# Nanobody substitutions against a STAS/SEC14 domain-containing protein

The target is a STAS/SEC14 domain-containing protein from *Pseudodesulfovibrio*.

Target sequence: MPYTYEVQKTDGYIFLTSSGEIRSEEDLVSLGRSMKDLAARLDCRRFLIDERSVDMKIDPLTLTEFAEGRIDEPRSNMRVAVIYTPENLSRLHWIETFLQNRCIPYRQFSSFEQATQWLMS

Starting nanobody, numbered sequentially along the chain: QVQLVESGGGLVQAGGSLRLSCAASERTLSRYDMGWFRQAPGKEREFVAAILLGVDATDYADSVKGRFTISRDNNKNTISLQMNSLKPEDTAVYYCAAIPVGKKVRDPGLYIHWGQGTQVTVSS

Backbone model:
Amino acid sequence: MPYTYEVQKTDGYIFLTSSGEIRSEEDLVSLGRSMKDLAARLDCRRFLIDERSVDMKIDPLTLTEFAEGRIDEPRSNMRVAVIYTPENLSRLHWIETFLQNRCIPYRQFSSFEQATQWLMS
Amino acid sequence: QVQLVESGGGLVQAGGSLRLSCAASERTLSRYDMGWFRQAPGKEREFVAAILLGVDATDYADSVKGRFTISRDNNKNTISLQMNSLKPEDTAVYYCAAIPVGKKVRDPGLYIHWGQGTQVTVSS
């Protein structure tokens, strides 16, 4: 299944509800471009992404290269909370450490409440 | 030339509903984000709602959230504003407007095409 998402603007953040598979760098680039575009049009740099229905099929090296290539000043102004299943949270927590070492405001959660609490703080 | 024409305004009792339409010329809906603004007598023009090209994302002013719905009909080249649970405070001239994609949709100063407006009057 291809990666897809629905967009909803709420008070204070942009909510993406995602599904499908992330298989390649192109999927990540496309999402990043969409987020930058939405942030400008809606004047909002806070994102909540619910990825509990997403299958991450991309290898760690490709994720690392994507993150390194995306150290771009406008995108680094975003604050991003991602919601994963408990299984994916455990498996993917290294991504959070990698991005936090780059001073990117990014955190992962298994609960909508905790994610929104951090995102709005 | 882009032309925007609003319709559907009128007089309605508080608690009632109206549906505004904005007919756009040429290919406006395939080139712009679209918004609704309103202006009451003695007040500044204020943002009501916007709908983004390509993603169907919408943004609403706090004063209308939950009561108004913006939508797009590509077949008719129109956008609409469904207004439910109307209050006397909603009385205003309502304007349809178009903004280049990529610009902040809440900023009326960035909109480059405007309709002439349609009057909505809500009686108590």
């Amino acid at each position: 299944m291809p990666y897809t998402y629905e967009v909803q603007k709420t008070d204070g953040y942009i909510f993406l509800t995602s599904s499908g598979e992330i298989r390649s760098e192109e999927d990540l680039v496309s999402l990043g471009r969409s987020m930058k575009d939405l942030a400008a049009r809606l004047d909002c740099r806070r994102f909540l992404i619910d990825e509990r229905s997403v299958d991450m099929k991309i290898d760690p090296l490709t994720l690392t290269e994507f993150a390194e290539g995306r150290i771009d000043e406008p995108r680094s102004n975003m604050r991003v909370a991602v919601i994963y299943t408990p299984e994916n949270l455990s498996r993917l927590h290294w991504i959070e450490t990698f991005l936090q070492n780059r001073c990117i405001p990014y955190r992962q959660f298994s609960s909508f409440e905790q994610a929104t609490q951090w995102l709005m703080s | 030339q882009v032309q925007l024409v609003e319709s559907g305004g009128g007089l309605v009792q508080a608690g009632g509903s109206l549906r505004l339409s904005c007919a756009a010329s040429e290919r406006t809906l395939s080139r712009y984000d679209m918004g609704w603004f309103r202006q009451a007598p003695g007040k500044e023009r204020e943002f009501v709602a916007a709908i983004l090209l390509g993603v169907d994302a919408t943004d609403y002013a706090d004063s209308v959230k939950g009561r108004f719905t913006i939508s797009r009909d590509n077949n008719k080249n129109t956008i609409s504003l469904q207004m439910n649970s109307l209050k006397p405070e909603d009385t205003a001239v309502y304007y349809c407007a178009a903004i280049p994609v990529g610009k902040k949709v809440r900023d009326p100063g960035l909109y480059i095409h405007w309709g002439q407006g349609t009057q909505v009057t809500v009686s108590s």

All structures and binding changes here are computed predictions, not laboratory measurements.

## G102E and K103W

The nanobody's G102 and K103, in CDR3, only graze target A40 and R41. Substituting glutamate and tryptophan greatly reduces predicted engagement relative to the starting design, which remains the running best.

No reliable pose emerges, so the new contacts are unknown. The loop may need glycine's flexibility, or it may lack room for tryptophan.

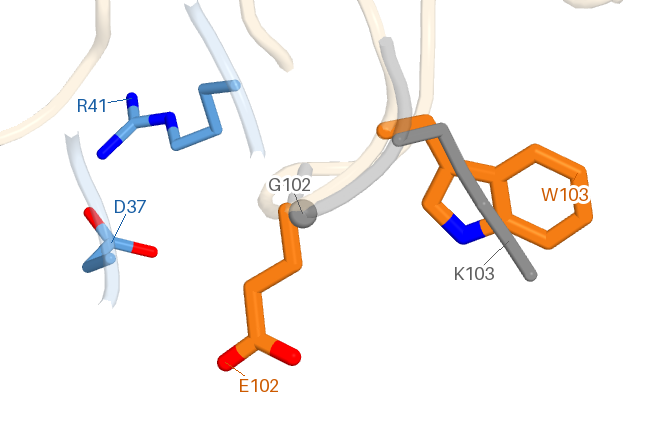
G102E and K103W near target D37 and R41, with old side chains gray, new ones orange and target residues blue. Throughout, dashed lines are the polar contacts of just the one model drawn; the text goes by what most predictions agree on, which may be fewer bonds.

## D33G and L53I

D33 in CDR1 forms a salt bridge with target R41, and L53 in CDR2 makes a backbone hydrogen bond to the same arginine. The short version for D33G with L53I: much worse predicted binding.

The variant cannot be placed with confidence. Losing R41's charge partner is a plausible cause, though isoleucine's branching near the backbone could also matter.

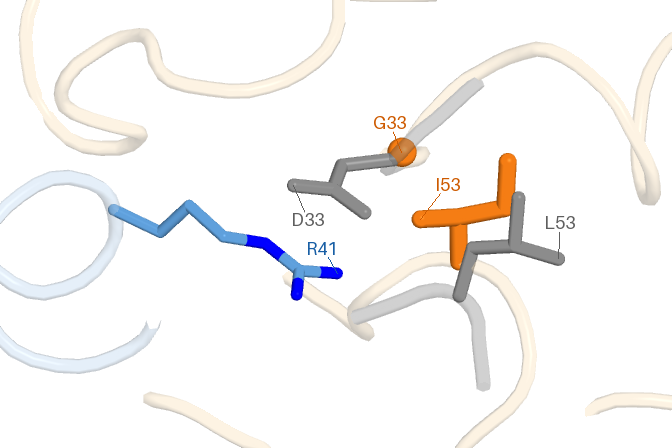
L53I and D33G with target R41, overlaid on the earlier design's pose.

## V55S and A57E

In CDR2, V55 lightly touches target L38, while A57 rests against target V7. Summed up, the prediction for serine and glutamate here is much worse.

The bound arrangement is uncertain. Both substitutions bring polar groups toward hydrophobic side chains, where shedding water probably costs more than it returns.

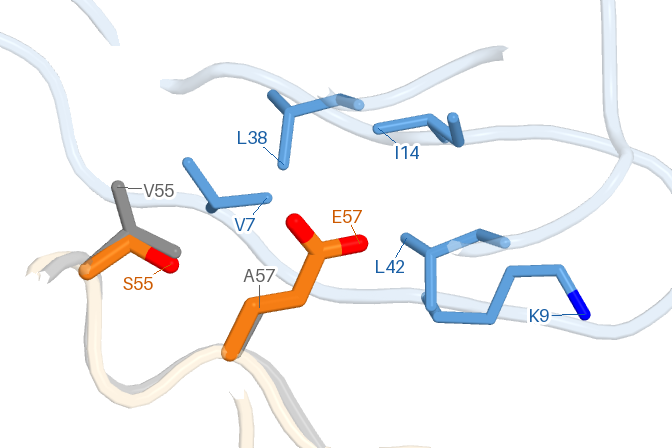
V55S and A57E with target V7, K9, I14, L38 and L42, overlaid on the earlier design's pose.

## T58D and K103N

T58 in CDR2 brushes target K9, and K103 in CDR3 brushes target A40 and R41. With aspartate and asparagine in their places, predicted affinity is far lower than the running best's.

There is no dependable pose, and the slight original contacts do not explain the loss. Adding an acid near a lysine evidently does not guarantee a gain.

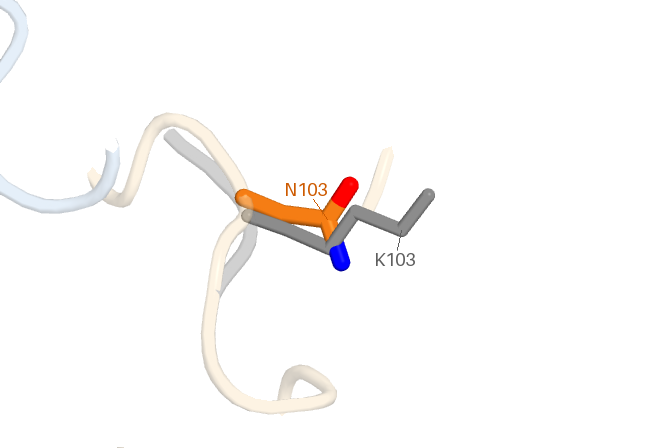
K103N, overlaid on the earlier design's pose.

## K104H and V105D

In CDR3, K104 lies against target D43 and forms a salt bridge with it. V105 rests on target R41, and their backbones share a hydrogen bond. Histidine and aspartate here sharply reduce modelled engagement.

The new contacts are unresolved. Histidine is mostly uncharged at neutral pH and may give up the salt bridge, while aspartate may be costly to bury where valine sat.

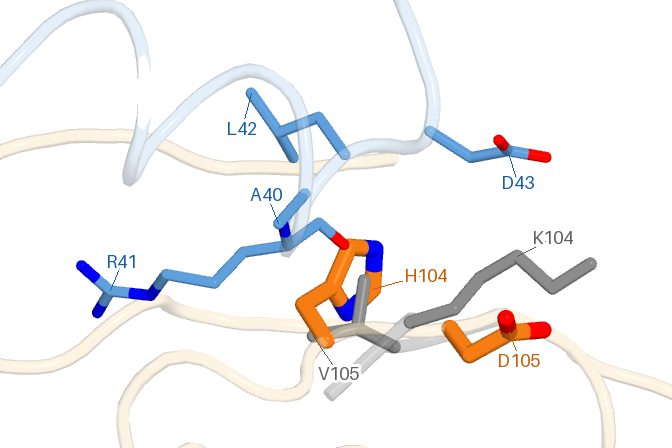
K104H and V105D with target A40, R41, L42 and D43, overlaid on the earlier design's pose.

## L53M and G102Q

Methionine replaces L53, with its backbone hydrogen bond to target R41, and glutamine replaces G102, which skims target A40 and R41. The short version: binding is expected to be much worse.

No convincing pose is found. Either long side chain might crowd the loops around target R41.

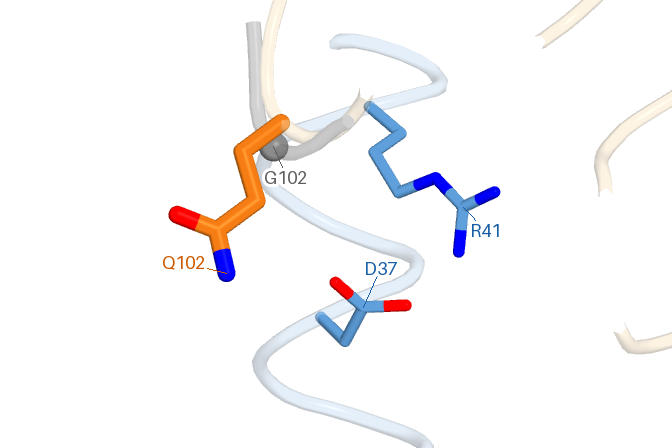
G102Q near target D37 and R41.

## L53A and A57V

This CDR2 variant shrinks L53, the backbone hydrogen-bond partner of target R41, and enlarges A57, which sits against target V7. In a word, the prediction is better, and both substitutions enter the running best.

A53 keeps the hydrogen bond, so that bond does not need leucine's side chain. V57 contacts target L42 as well as V7, and the nanobody's D59 now nestles against target K9. Valine plausibly fills the hydrophobic surface more fully, although neither substitution is tested alone.

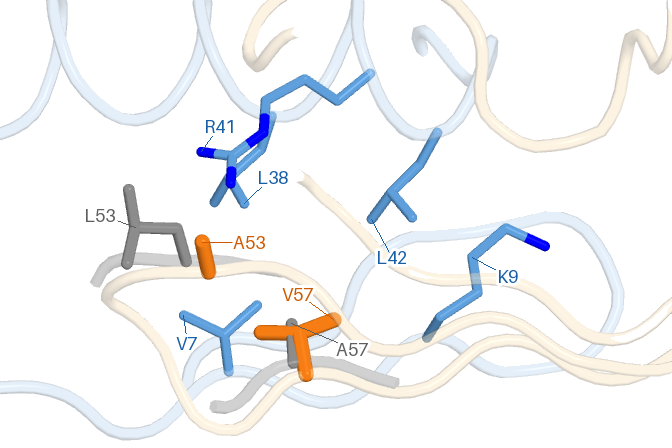
A57V and L53A with target V7, K9, L38, R41 and L42.

## T58S and K104R

T58, in slight contact with target K9, loses a methyl group. K104, which touches target D43 and forms a salt bridge with it, becomes arginine. Predicted affinity is higher than the running best's, so both substitutions are carried forward.

S58 still only grazes target K9, and R104 lies against target D43 without the salt bridge. The nanobody's V57 gains contact with target Q8 and loses target L42. A small resettling of the interface may help, but these contacts do not clearly explain the gain.

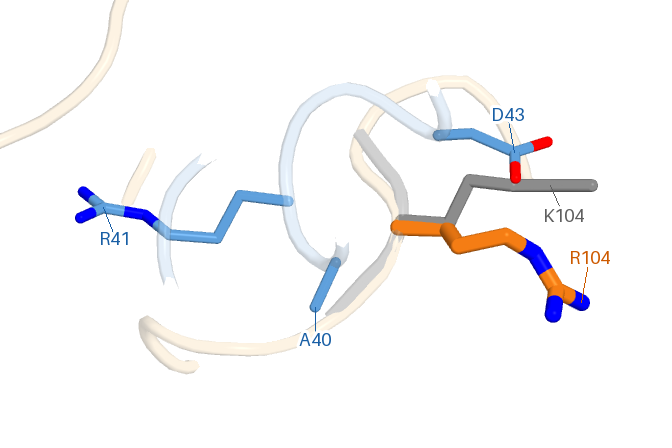
K104R with target A40, R41 and D43.

## L52D and R104V

L52 in CDR2 presses against target R41 and L42, while R104 meets target D43. Aspartate and valine at these positions greatly reduce predicted engagement relative to the running best.

No pose can be trusted. Aspartate could attract an arginine, but probably cannot replace leucine's nonpolar packing, and valine may be too short to reach target D43.

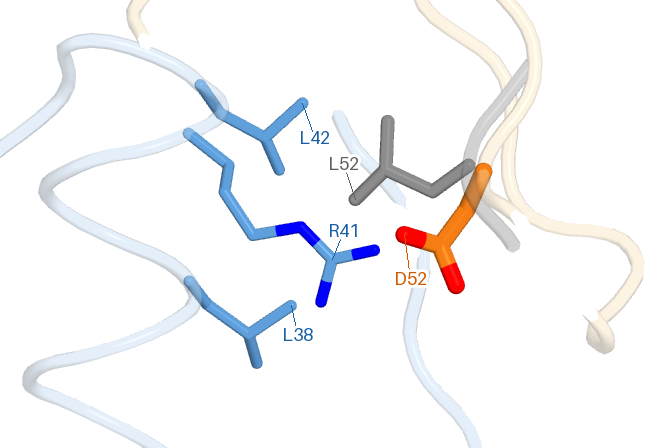
L52D with target L38, R41 and L42, overlaid on the earlier design's pose.

## D56Q and V105Y

D56 in CDR2 just reaches target V7, and V105 holds the backbone-to-backbone hydrogen bond with target R41. The short version for glutamine and tyrosine here: binding is predicted to be much weaker.

The variant's placement is uncertain. Backbone bonds need close approach, which a bulky ring could obstruct, though removing D56's charge may also contribute.

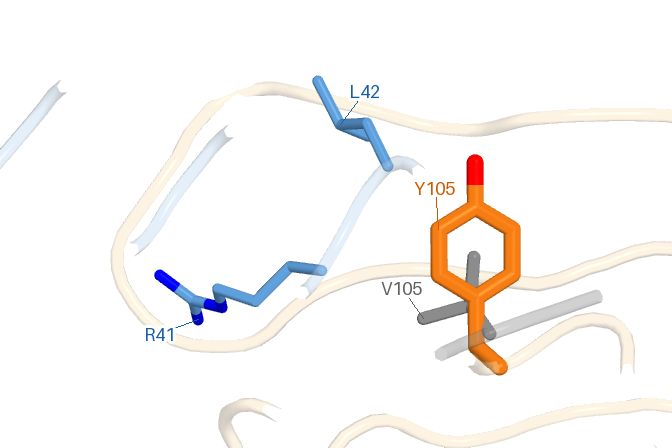
V105Y beside target R41 and L42.

## S58T and V105S

S58, at the edge of target K9, returns to threonine, while V105, backbone-bonded to target R41, becomes serine. In brief, the predicted result is much worse.

No reliable contacts can be assigned. Threonine 58 is compatible with binding in earlier modelled designs, so suspicion falls on V105S. Serine has the same backbone groups as valine, but may hold them in place less well.

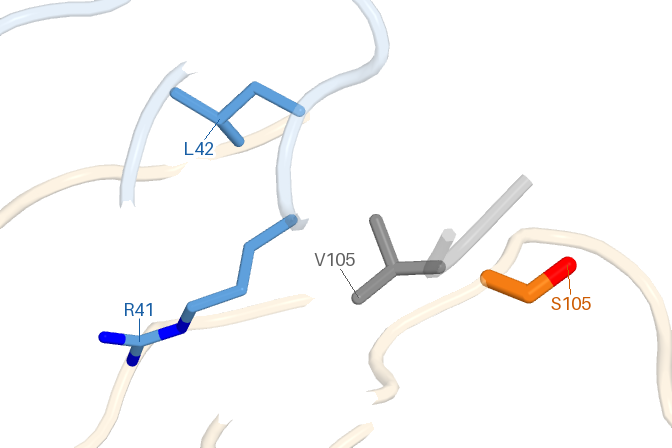
V105S beside target R41 and L42.

## D33K and G102E

Lysine reverses the charge of D33, the salt-bridge partner of target R41, and glutamate replaces G102 at the fringe of target A40 and R41. Expected affinity is far lower than the running best's.

The complex has no well-defined pose. Lysine may repel target R41, and an acid on another loop apparently cannot compensate and may itself be harmful.

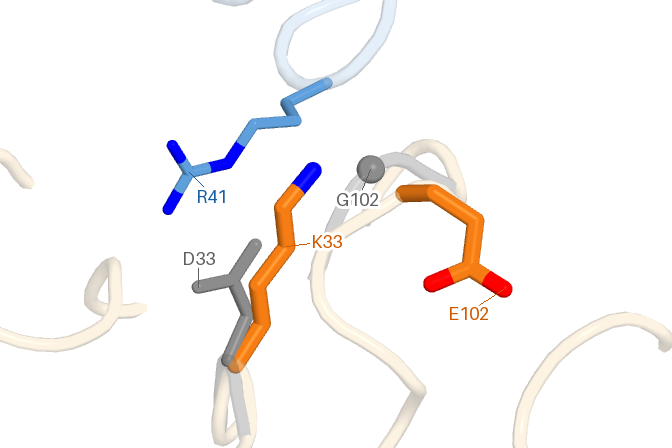
G102E and D33K with target R41, overlaid on the earlier design's pose.

## V57Y and D59L

In CDR2, V57 lies along the target strand at V7, Q8 and K9, while D59 rests on that K9 and pairs with its charge. Tyrosine and leucine here strongly reduce predicted engagement.

Y57 keeps the strand contacts and adds target L42, and L59 now contacts that leucine instead of target K9. The nanobody's D62 and R106 also lose their like-charge encounters with target D11 and K9, respectively. The lost salt bridge may outweigh these apparent benefits, or tyrosine may fit poorly despite touching more.

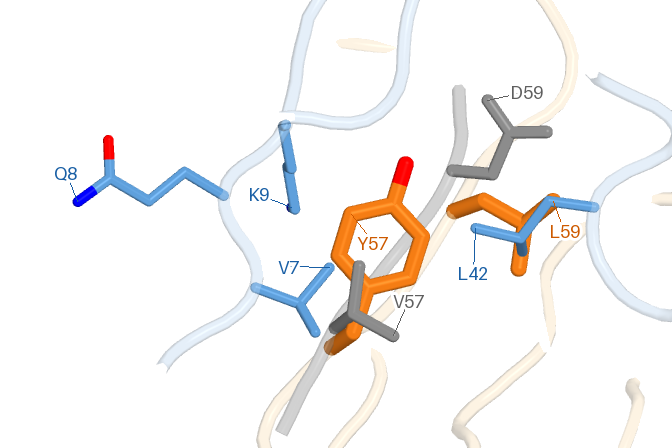
V57Y and D59L with target V7, Q8, K9 and L42.

## L52N and D56N

Asparagine replaces both L52, which leans on target R41 and L42, and D56, which skims target V7. The short version: far poorer modelled binding.

The prediction settles on no clear pose. Asparagine is near leucine in size but polar, so lost hydrophobic packing is a reasonable guess, with D56N a possible contributor.

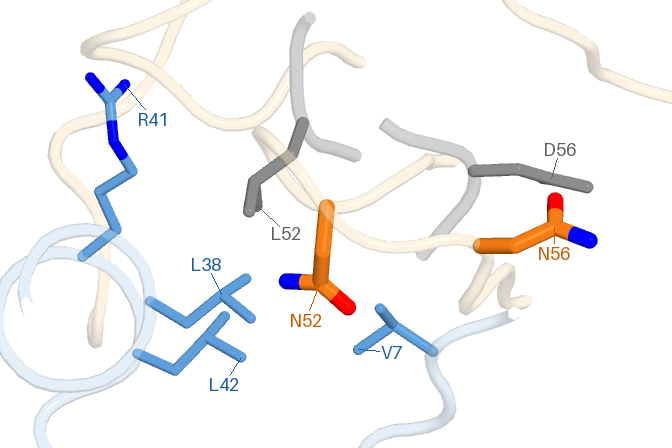
L52N and D56N with target V7, L38, R41 and L42.

## L52E and G102L

Glutamate takes L52's place against target R41 and L42, and leucine replaces G102, which hardly meets target A40 and R41. Summed up, the forecast is much worse.

The new contacts are uncertain. Like the other polar replacements for L52, glutamate may suit target L42 poorly, while the added leucine could distort CDR3.

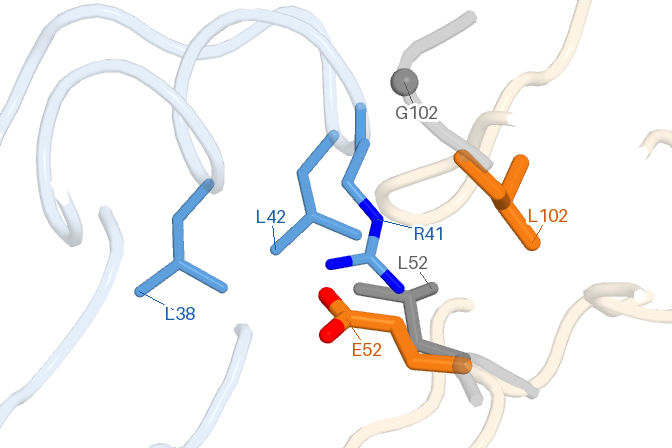
L52E and G102L with target L38, R41 and L42, overlaid on the earlier design's pose.

## D59N and G102L

D59, which touches target K9 and forms a salt bridge with it, becomes its neutral amide. G102, in faint contact with target A40 and R41, becomes leucine. Predicted affinity falls far below the running best's.

N59 contacts target L42 instead of K9. L102 settles against target D37 and R41, while the nanobody's V101 loses its contact with that arginine. The like-charge encounters of nanobody D62 and R106 again disappear. The likely costs are the missing salt bridge and leucine displacing its neighbor.

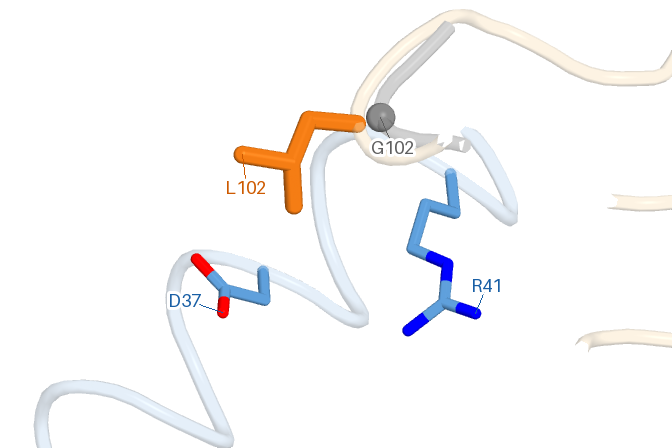
G102L beside target D37 and R41.

## D59E and G102R

Glutamate lengthens D59, the partner of target K9, while keeping its charge. Arginine replaces G102 at the margin of target A40 and R41. Modelled engagement is greatly reduced relative to the running best.

No dependable pose results. The new arginine may crowd or repel target R41, and the longer acid may misalign the salt bridge.

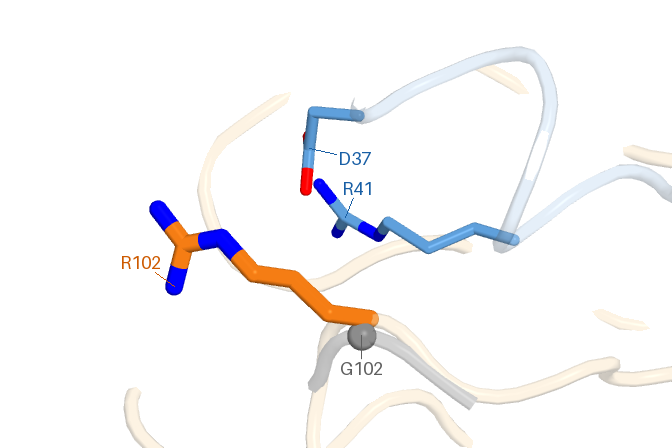
G102R with target D37 and R41, overlaid on the earlier design's pose.

## The final design and what the target wants

The overall best carries L53A, A57V, T58S and K104R. It has a confidently modelled interface and is predicted to bind far better than the starting nanobody.

Final sequence: QVQLVESGGGLVQAGGSLRLSCAASERTLSRYDMGWFRQAPGKEREFVAAILAGVDVSDYADSVKGRFTISRDNNKNTISLQMNSLKPEDTAVYYCAAIPVGKRVRDPGLYIHWGQGTQVTVSS

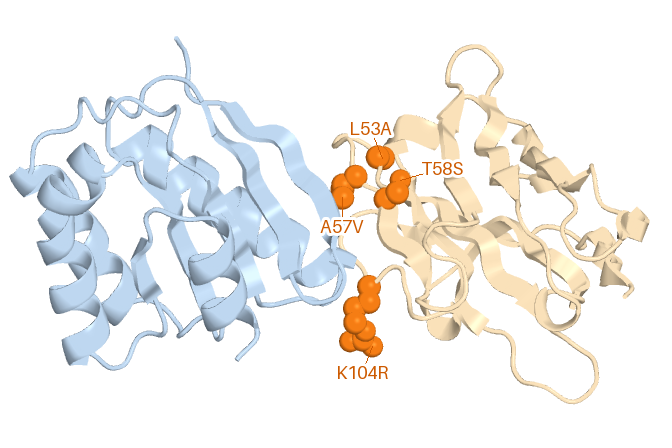
The final complex, with the target pale blue, the nanobody pale orange and side chains that differ from the start as orange spheres.

The predictions favor a binder that surrounds R41 on the target helix. The nanobody does this with an acid at 33, nonpolar packing from L52 and V101, and backbone hydrogen bonds involving A53 and V105. L52 also covers target L42.

Along the target strand from V7 to K9, they favor compact hydrophobic side chains at nanobody positions 55 and 57, with aspartate at 59 to pair with target K9. Serine at 58 and arginine at 104, the latter against target D43, are favored as a pair.

The predictions argue against removing the acids at nanobody positions 33 and 59, putting polar groups at 52, 55 or 57, exchanging V105 for a polar or bulky residue, and giving G102 a large side chain. Each warning is an inference from paired substitutions, firmest where losses recur with different partners, as at 52, 59, 102 and 105.